Designing a minibinder for a HEPN domain-containing protein

A phenylalanine near the target's C-terminus sits where both helices of the starting binder converge. The target is a HEPN domain-containing protein from Gammaproteobacteria, and the binder is a 77-residue minibinder. All the structures and outcomes here are computed predictions, and none has been tested by experiment.

Target sequence: MTNNWQGYTNKMLFHSRLLMEAWEDADELAKPAFREACLNAMVQAYQSLLAEIMTSYRLPVNQLPTLDEAINSVHHKGEVSSELQYIEKLEQHDSWLSALLKNHQECSMPIQRKSINCNEIPLFNANSVRLDQPEGFLSVLGFLKELVTYSRNFSLEW

Starting binder: SEELERLKAEMKRLKDELADIFFANSQKLMQISPREDPEEYDEAVAASTATIAAKTAEVFKVMGLVREKREEERLAQ

In silico complex, binder last:
């Protein structure tokens, strides 16, 4: 029995949308829980896409992989994936994906305090990627769906 | 064969160009607020979709040629 990573990706994208809507409608005390759940669902969709890419190289995938695991596994099979190279570029630059992953990691840290970094000025203008607001999540969800479509279009590479 | 390898190299080149388009488009869209500048955002999304669709069609055309050439070589054996 093969795992249905395409179905899991679709499910987590759907959950991301529902959780974003719940966040938007939630009472102020509940908003952080829905935001964190939405971040988790989006990251799981991303990791499930990595599993889809590995599956297209006929690699067995039994759990959500990391990018390094996906790259290394494809490389050990003697292959190079244009899709994984692009994803690696996204993680290495200030991008929608690196912003998603950073926000997810920050929610997983046990020590939380307000950042008072009045001298720190991020250079990217992130109104569409402000992941403290639901509109930013809508933009990131759009980019993630685009990445999924891009990756799936070329899954039959010969 | 040399022709099959040439077609595969062309496919790779086109996929890499498509990835560059995705990256550039996403960097541009990150700078436009869909809430504060909805017309500018929608216009940029439409332009992005059009350029992506055009390049994707080029990739699919070459993928088709690769499939045809592989089948020709298989049947010639």
């Amino acid at each position: 029995m093969t795992n249905n990573w395409q179905g899991y990706t679709n499910k987590m994208l759907f959950h991301s949308r529902l959780l974003m809507e719940a966040w938007e409608d939630a009472d102020e005390l509940a908003k952080p829980a829905f935001r964190e759940a939405c971040l988790n669902a989006m990251v799981q969709a991303y990791q499930s896409l990595l599993a889809e890419i590995m599956t297209s190289y006929r690699l067995p995938v039994n759990q959500l992989p990391t990018l390094d695991e996906a790259i290394n596994s494809v490389h050990h099979k003697g292959e190079v994936s244009s899709e994984l190279q692009y994803i690696e570029k996204l993680e290495q630059h200030d991008s929608w994906l690196s912003a998603l992953l950073k926000n997810h990691q920050e929610c997983s840290m046990p020590i939380q305090r307000k950042s008072i970094n009045c001298n720190e000025i991020p250079l990217f203008n992130a109104n569409s990627v402000r992941l403290d607001q639901p509109e930013g999540f809508l933009s990131v969800l759009g980019f993630l769906k685009e990445l999924v479509t891009y990756s799936r279009n070329f899954s039959l590479e010969w | 064969s040399e022709e099959l390898e040439r077609l595969k190299a062309e496919m790779k080149r086109l996929k890499d160009e498509l990835a560059d388009i995705f990256f550039a488009n996403s960097q541009k869209l990150m700078q436009i607020s869909p809430r504060e500048d909805p017309e500018e955002y929608d216009e940029a999304v439409a332009a992005s979709t059009a350029t992506i669709a055009a390049k994707t069609a080029e990739v699919f055309k070459v993928m088709g040629l690769v499939r045809e050439k592989r089948e020709e070589e298989r049947l010639a054996q």

That residue, target Phe154, is surrounded by binder Lys15 and Leu18 from the first helix and Val59, Phe60 and Met63 from the second. The first helix continues across target Tyr150, Tyr86 and Phe143. Each candidate is made from the baseline, meaning the best design so far, and compared with it.

Would F23I be a step backward for this binder? Yes, predicted binding worsens greatly. Binder Phe23, on the first helix, lies against target Tyr86, Lys89, Leu90 and His93, and with isoleucine there is no reliable bound arrangement. A smaller, branched side chain probably cannot cover the surface that the flat ring does.

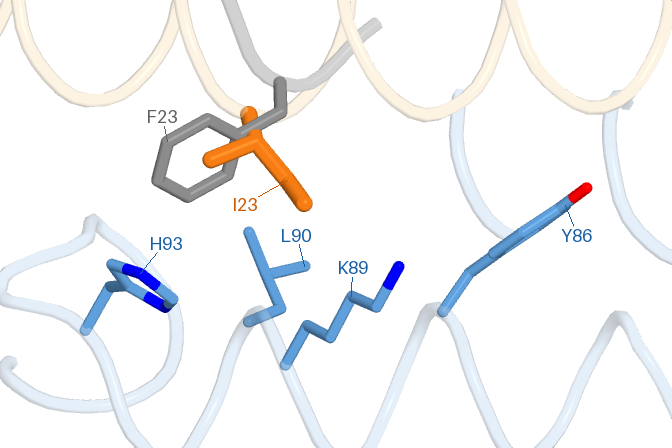
F23I is shown with the old side chain in gray, the new one in orange, and target Tyr86, Lys89, Leu90 and His93 in blue. Only one of the repeated predictions is pictured each time, with dashes for its possible hydrogen bonds; a bond that most other predictions lack is treated as absent in the text.

Is T56E affinity-enhancing, affinity-reducing or neutral? It is predicted to enhance affinity. On the second helix, binder Thr56 only grazes target Asn153, whereas glutamate rests against target Phe154, plausibly thanks to its longer reach. Binder Met11 also gains contact with target Leu156, and binder Lys15 adds backbone hydrogen bonds with target Tyr150 and Phe154. T56E joins the baseline.

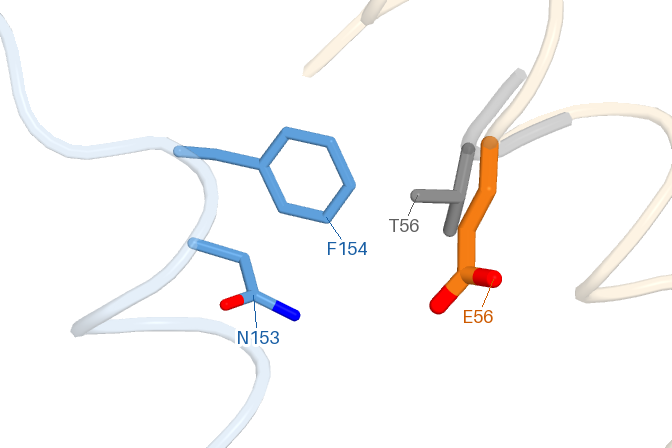
T56E is shown beside target Asn153 and Phe154.

What effect do D20I, F23Y and F60L together have on binding? A very unfavourable one is predicted, with no convincing complex. The mutations remove binder Asp20's salt bridge to target Lys89, add a hydroxyl to the closely surrounded ring at position 23, and take an aromatic neighbour away from target Phe154. Any of these could be responsible.

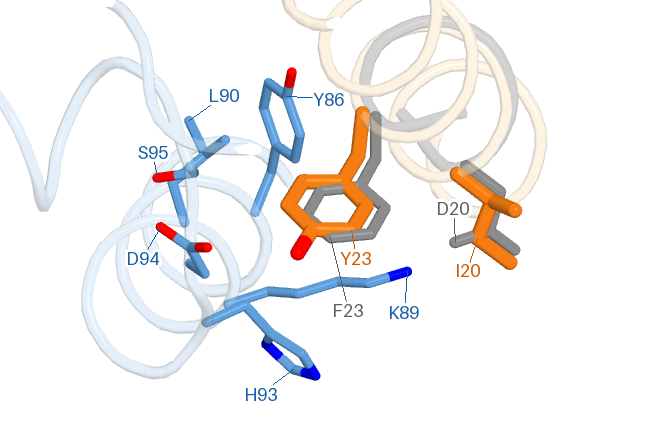
F23Y and D20I are laid onto the earlier design's pose, near target Tyr86, Lys89, Leu90 and His93.

Is the binder worse than the baseline after S26A? Yes, it is predicted to bind far worse. Serine and alanine at this first-helix position both touch target Phe143, while farther along the helix binder Lys15 loses its backbone hydrogen bond with target Tyr150. The contacts do not explain why removing a hydroxyl costs so much in this sequence.

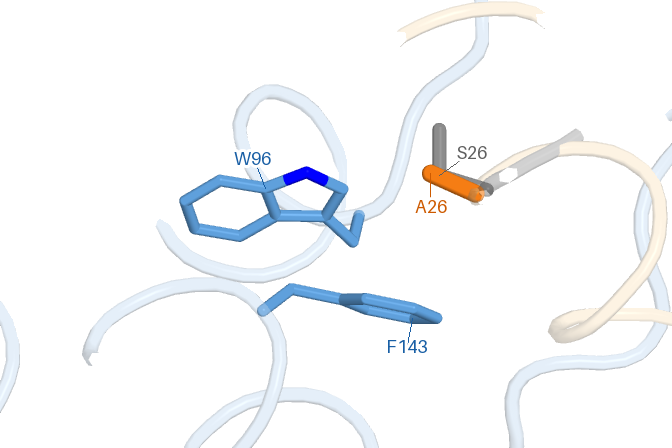
S26A is shown beside target Trp96 and Phe143.

Should the combination of L18K, L29D and R35P be avoided? Yes, predicted binding drops steeply, and the binder finds no dependable placement. Binder Leu18 normally covers target Tyr150 and Phe154, and binder Leu29 meets target Phe143. Burying charges against those rings is probably costly. Proline might also distort the binder's loop, where Arg35 only brushes target Glu135.

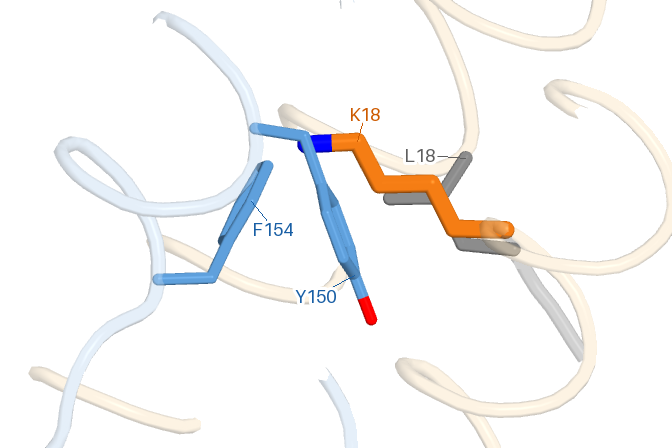
L18K is laid onto the earlier design's pose, near target Tyr150 and Phe154.

Would K15Q with R70Y set the binder back? Yes, modelled binding is much weaker, and the bound structure becomes uncertain. Binder Lys15 lies along target Ser82 and Phe154, makes backbone hydrogen bonds and pairs its charge with target Glu83. Shorter, neutral glutamine cannot keep that salt bridge. Binder Arg70 hardly reaches target Glu157 and Trp158, so K15Q is the likelier cause, though it is not tested alone.

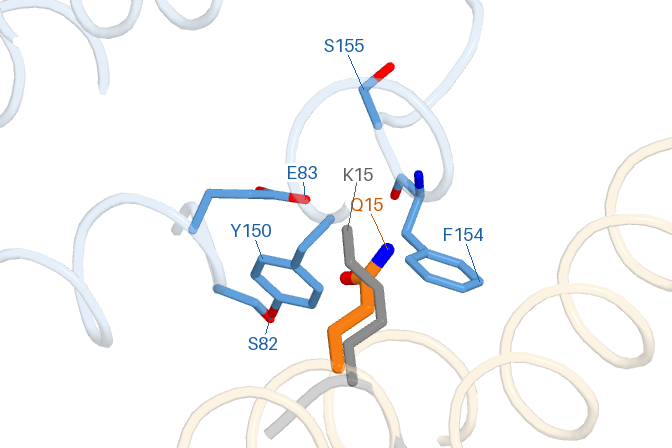
K15Q is laid onto the earlier design's pose, near target Ser82, Glu83, Tyr150 and Phe154.

With Glu56 now in the binder, does F23I raise affinity, lower it or leave it unchanged? It lowers predicted affinity sharply. The ring's fit against target Tyr86, Lys89, Leu90 and His93 is again given up, and no trustworthy complex emerges. The improvement on the second helix apparently cannot compensate.

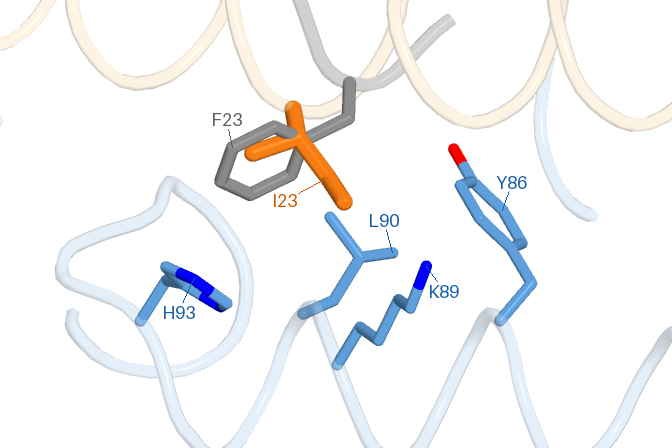
F23I is shown among target Tyr86, Lys89, Leu90 and His93.

How does D16L affect binding to the target? Unfavourably: predicted binding suffers. Binder Asp16, on the first helix, hydrogen-bonds to target Ser82, which leucine can only skim. Binder Lys15 also loses contact with that serine, and binder Lys12 lets go of target Val80 and Gln85. A polar side chain here seems to help seat its neighbours.

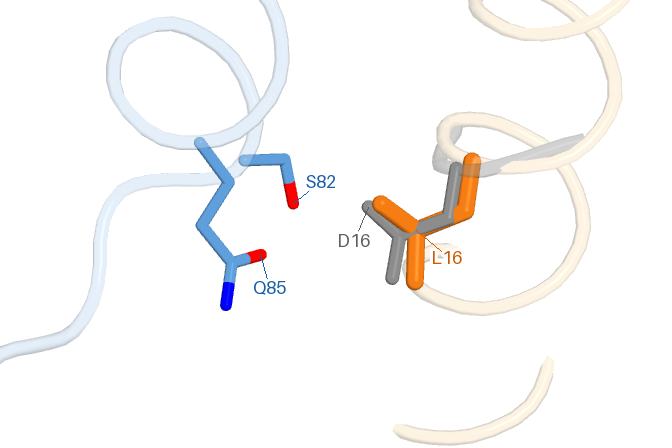
D16L is shown beside target Ser82 and Gln85.

Do M30P and K61E make a worse binder than the baseline? No, it is predicted to bind better, and both mutations are carried forward. Binder Met30 touches target Ser95, Trp96, Val129 and Phe143. Proline keeps only Val129 and Phe143, and binder Leu29 slips off the latter. Position 61, on the second helix, has no lasting target contact either way.

Fewer contacts do not explain the gain. Proline may shape the end of the first helix, or the charge reversal may help indirectly, but their effects cannot be separated.

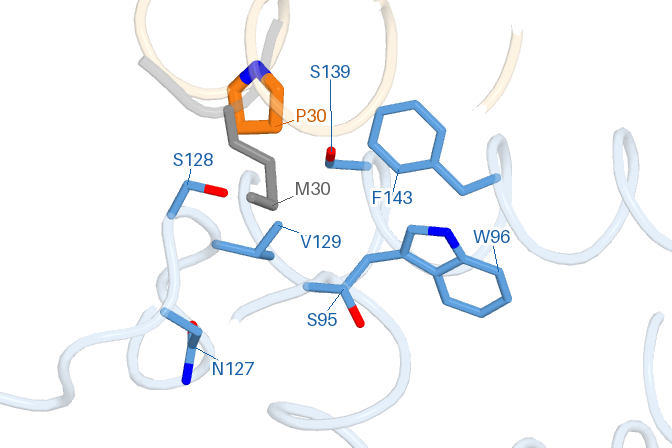
M30P is shown with target residues including Ser95, Trp96, Val129 and Phe143.

Is the set M11L, P30M and M63Q one to avoid? Yes, computed binding falls a long way. Binder Met30 recovers its earlier contacts and adds a backbone hydrogen bond with target Ser128. However, binder residue 11 shifts from target Leu156 to Glu157, and residue 63 trades packing against target Phe154 for a hydrogen bond to the Asn153 backbone. Lost nonpolar contact may matter, as may the loss of proline.

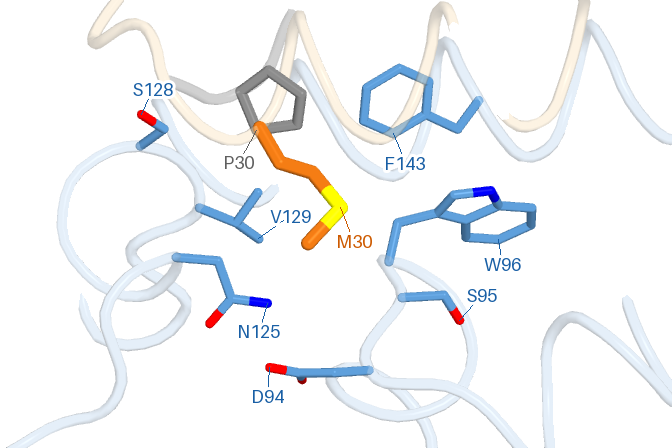
P30M is shown with target residues including Ser95, Trp96, Ser128, Val129 and Phe143.

Would K12Y with S26R be a step backward? Yes, a large one in predicted binding, leaving no credible docked structure. Binder Lys12 touches target Val80 and hydrogen-bonds to Gln85, an arrangement tyrosine may not reproduce. Arginine at binder position 26 puts a long, charged chain where a small residue meets target Phe143. Crowding is plausible, although either mutation could be to blame.

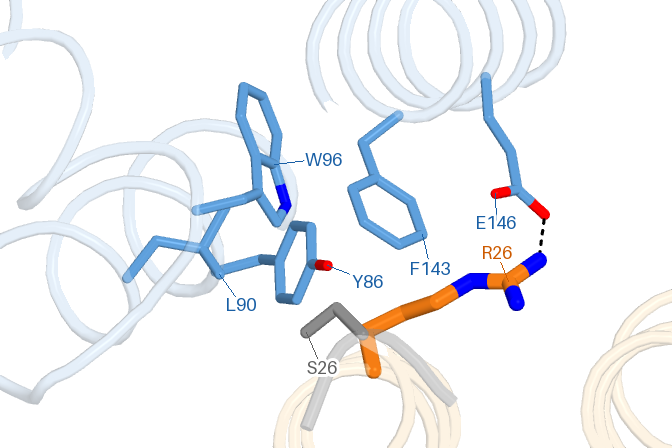
S26R is laid onto the earlier design's pose, near target Tyr86, Leu90, Trp96, Phe143 and Glu146.

Is the candidate with L18Y, R35T and R70M affinity-enhancing, affinity-reducing or neutral? It is predicted to be strongly affinity-reducing, and its position on the target is unresolved. Tyrosine may be too bulky for binder Leu18's place against target Tyr150 and Phe154. The candidate also replaces binder Arg70, which hydrogen-bonds to the target's Glu157 backbone, and binder Arg35, a marginal neighbour of target Glu135, so the cause remains open.

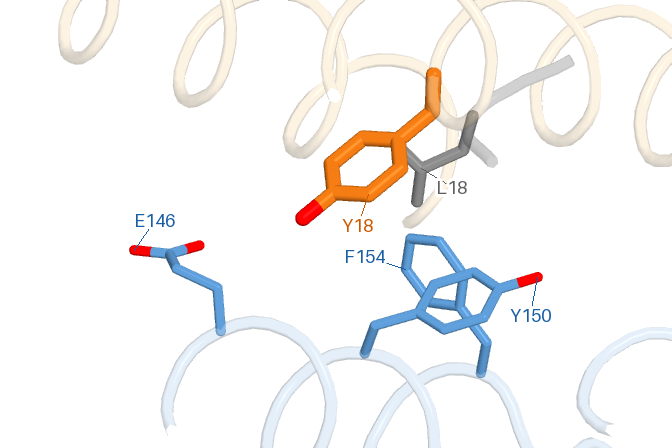
L18Y is laid onto the earlier design's pose, near target Glu146, Tyr150 and Phe154.

What is the joint effect of F22M, S26A and E43A? Favourable: predicted binding improves, and all three enter the baseline. Binder Met22 meets target Tyr86, Glu146 and Tyr150 just as phenylalanine does, binder Ala26 stays against target Phe143, and position 43 on the second helix makes no stable target contact.

Elsewhere, binder Met11 reaches target Phe154, binder Leu29 returns to target Phe143, and binder Arg70 moves its hydrogen bond along the target backbone from Glu157 to Leu156. Flexible methionine might let the helix settle better, but no single mutation can be credited.

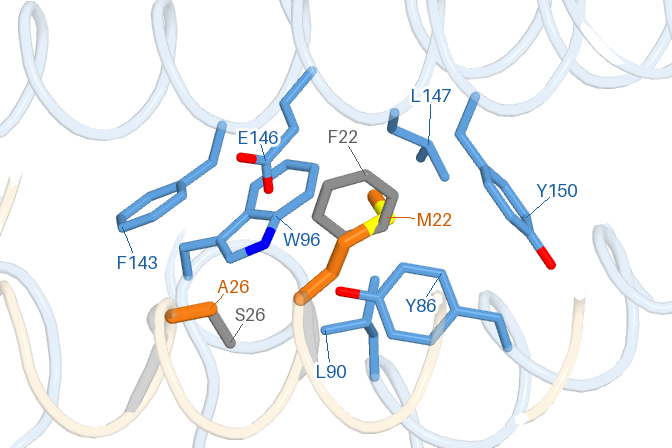
F22M and S26A are shown with target residues including Tyr86, Phe143, Glu146 and Tyr150.

Is the binder worse after the reversal A26S? No, it is expected to bind about the same, and the baseline keeps Ala26. Serine still touches target Phe143, although binder Arg70 loses its hydrogen bond to target Leu156. Alanine therefore seems unnecessary for the preceding gain. Since S26A is very damaging in an earlier baseline, the effect of this exchange appears to depend on the surrounding sequence.

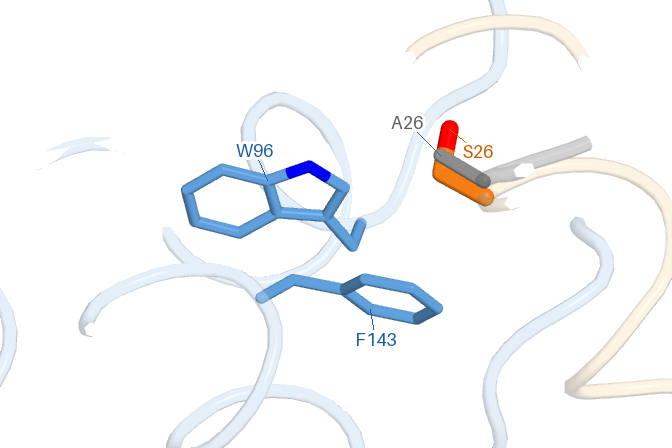
A26S is shown beside target Trp96 and Phe143.

Should K15H, Q31N and R70M together be avoided? Yes, predicted binding drops heavily. Binder His15 stays against target Glu83, Tyr150 and Phe154 but lacks lysine's salt bridge. Shortening binder Gln31 loses a hydrogen bond to target Asn127, and binder Met70 gives up the bond to target Leu156 and scarcely reaches Trp158. Each mutation removes a polar link, and the losses may add up.

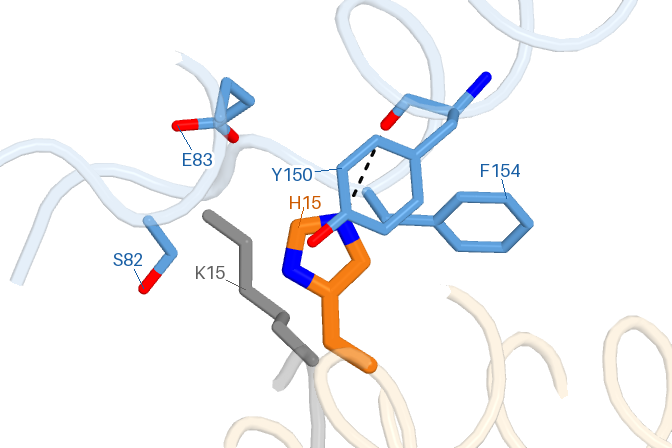
K15H is shown among target Ser82, Glu83, Tyr150 and Phe154.

Would M22F with S33K move the binder backward? Yes, modelled binding becomes far worse. Binder Phe22 meets the same target residues as methionine, and loop position 33 has no persistent target contact before or after. Yet binder Leu29 leaves target Phe143, and binder Arg70 loses its bond to target Leu156. This fits the idea that Met22 helps seat the helix, although an effect of the added lysine cannot be excluded.

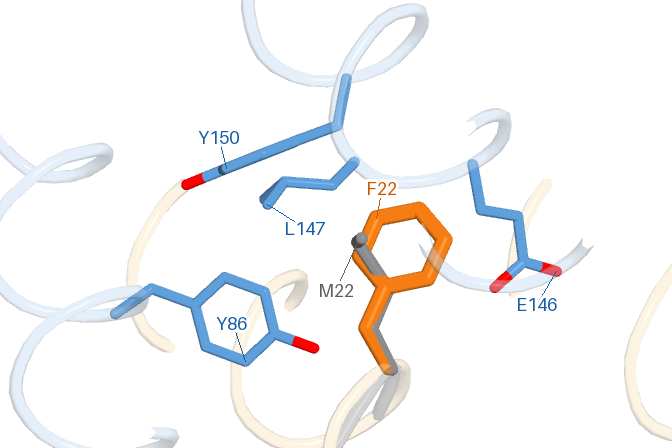
M22F is shown among target Tyr86, Glu146, Leu147 and Tyr150.

The best design carries F22M, S26A, M30P, E43A, T56E and K61E. It is predicted to bind far better than the starting binder, and its interface is modelled with confidence.

Final binder: SEELERLKAEMKRLKDELADIMFANAQKLPQISPREDPEEYDAAVAASTATIAAKEAEVFEVMGLVREKREEERLAQ

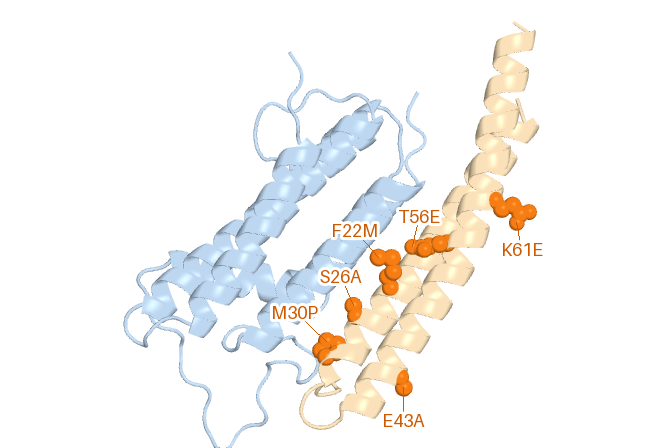
The final complex is shown with the target in pale blue, the binder in pale orange, and the side chains that differ from the start as orange spheres.

For this target, the predictions favour a binder that covers the aromatic residues with well-fitted, mostly nonpolar side chains. Binder Phe23 supplies a ring against target Tyr86 and Leu90. Binder Met11, Leu18, Val59, Phe60 and Met63 gather around target Phe154, joined by the long side chain of Glu56, the only improvement isolated as a single mutation. Facing target Phe143, binder position 26 suits a small residue, with the choice of serine or alanine depending on context. Binder Met22 and Pro30 are favoured only as parts of combinations.

The predictions also favour keeping the polar links alongside this surface: binder Lys15 to target Glu83, binder Asp16 to target Ser82, binder Asp20 to target Lys89, and binder Arg70 to the target's C-terminal backbone. They argue most directly against isoleucine at binder position 23 and leucine at 16. Less certainly, because the mutations come in groups, they argue against charge or extra bulk at 18 and 26, charge at 29, a polar residue at 63, and giving up the lysine at 15.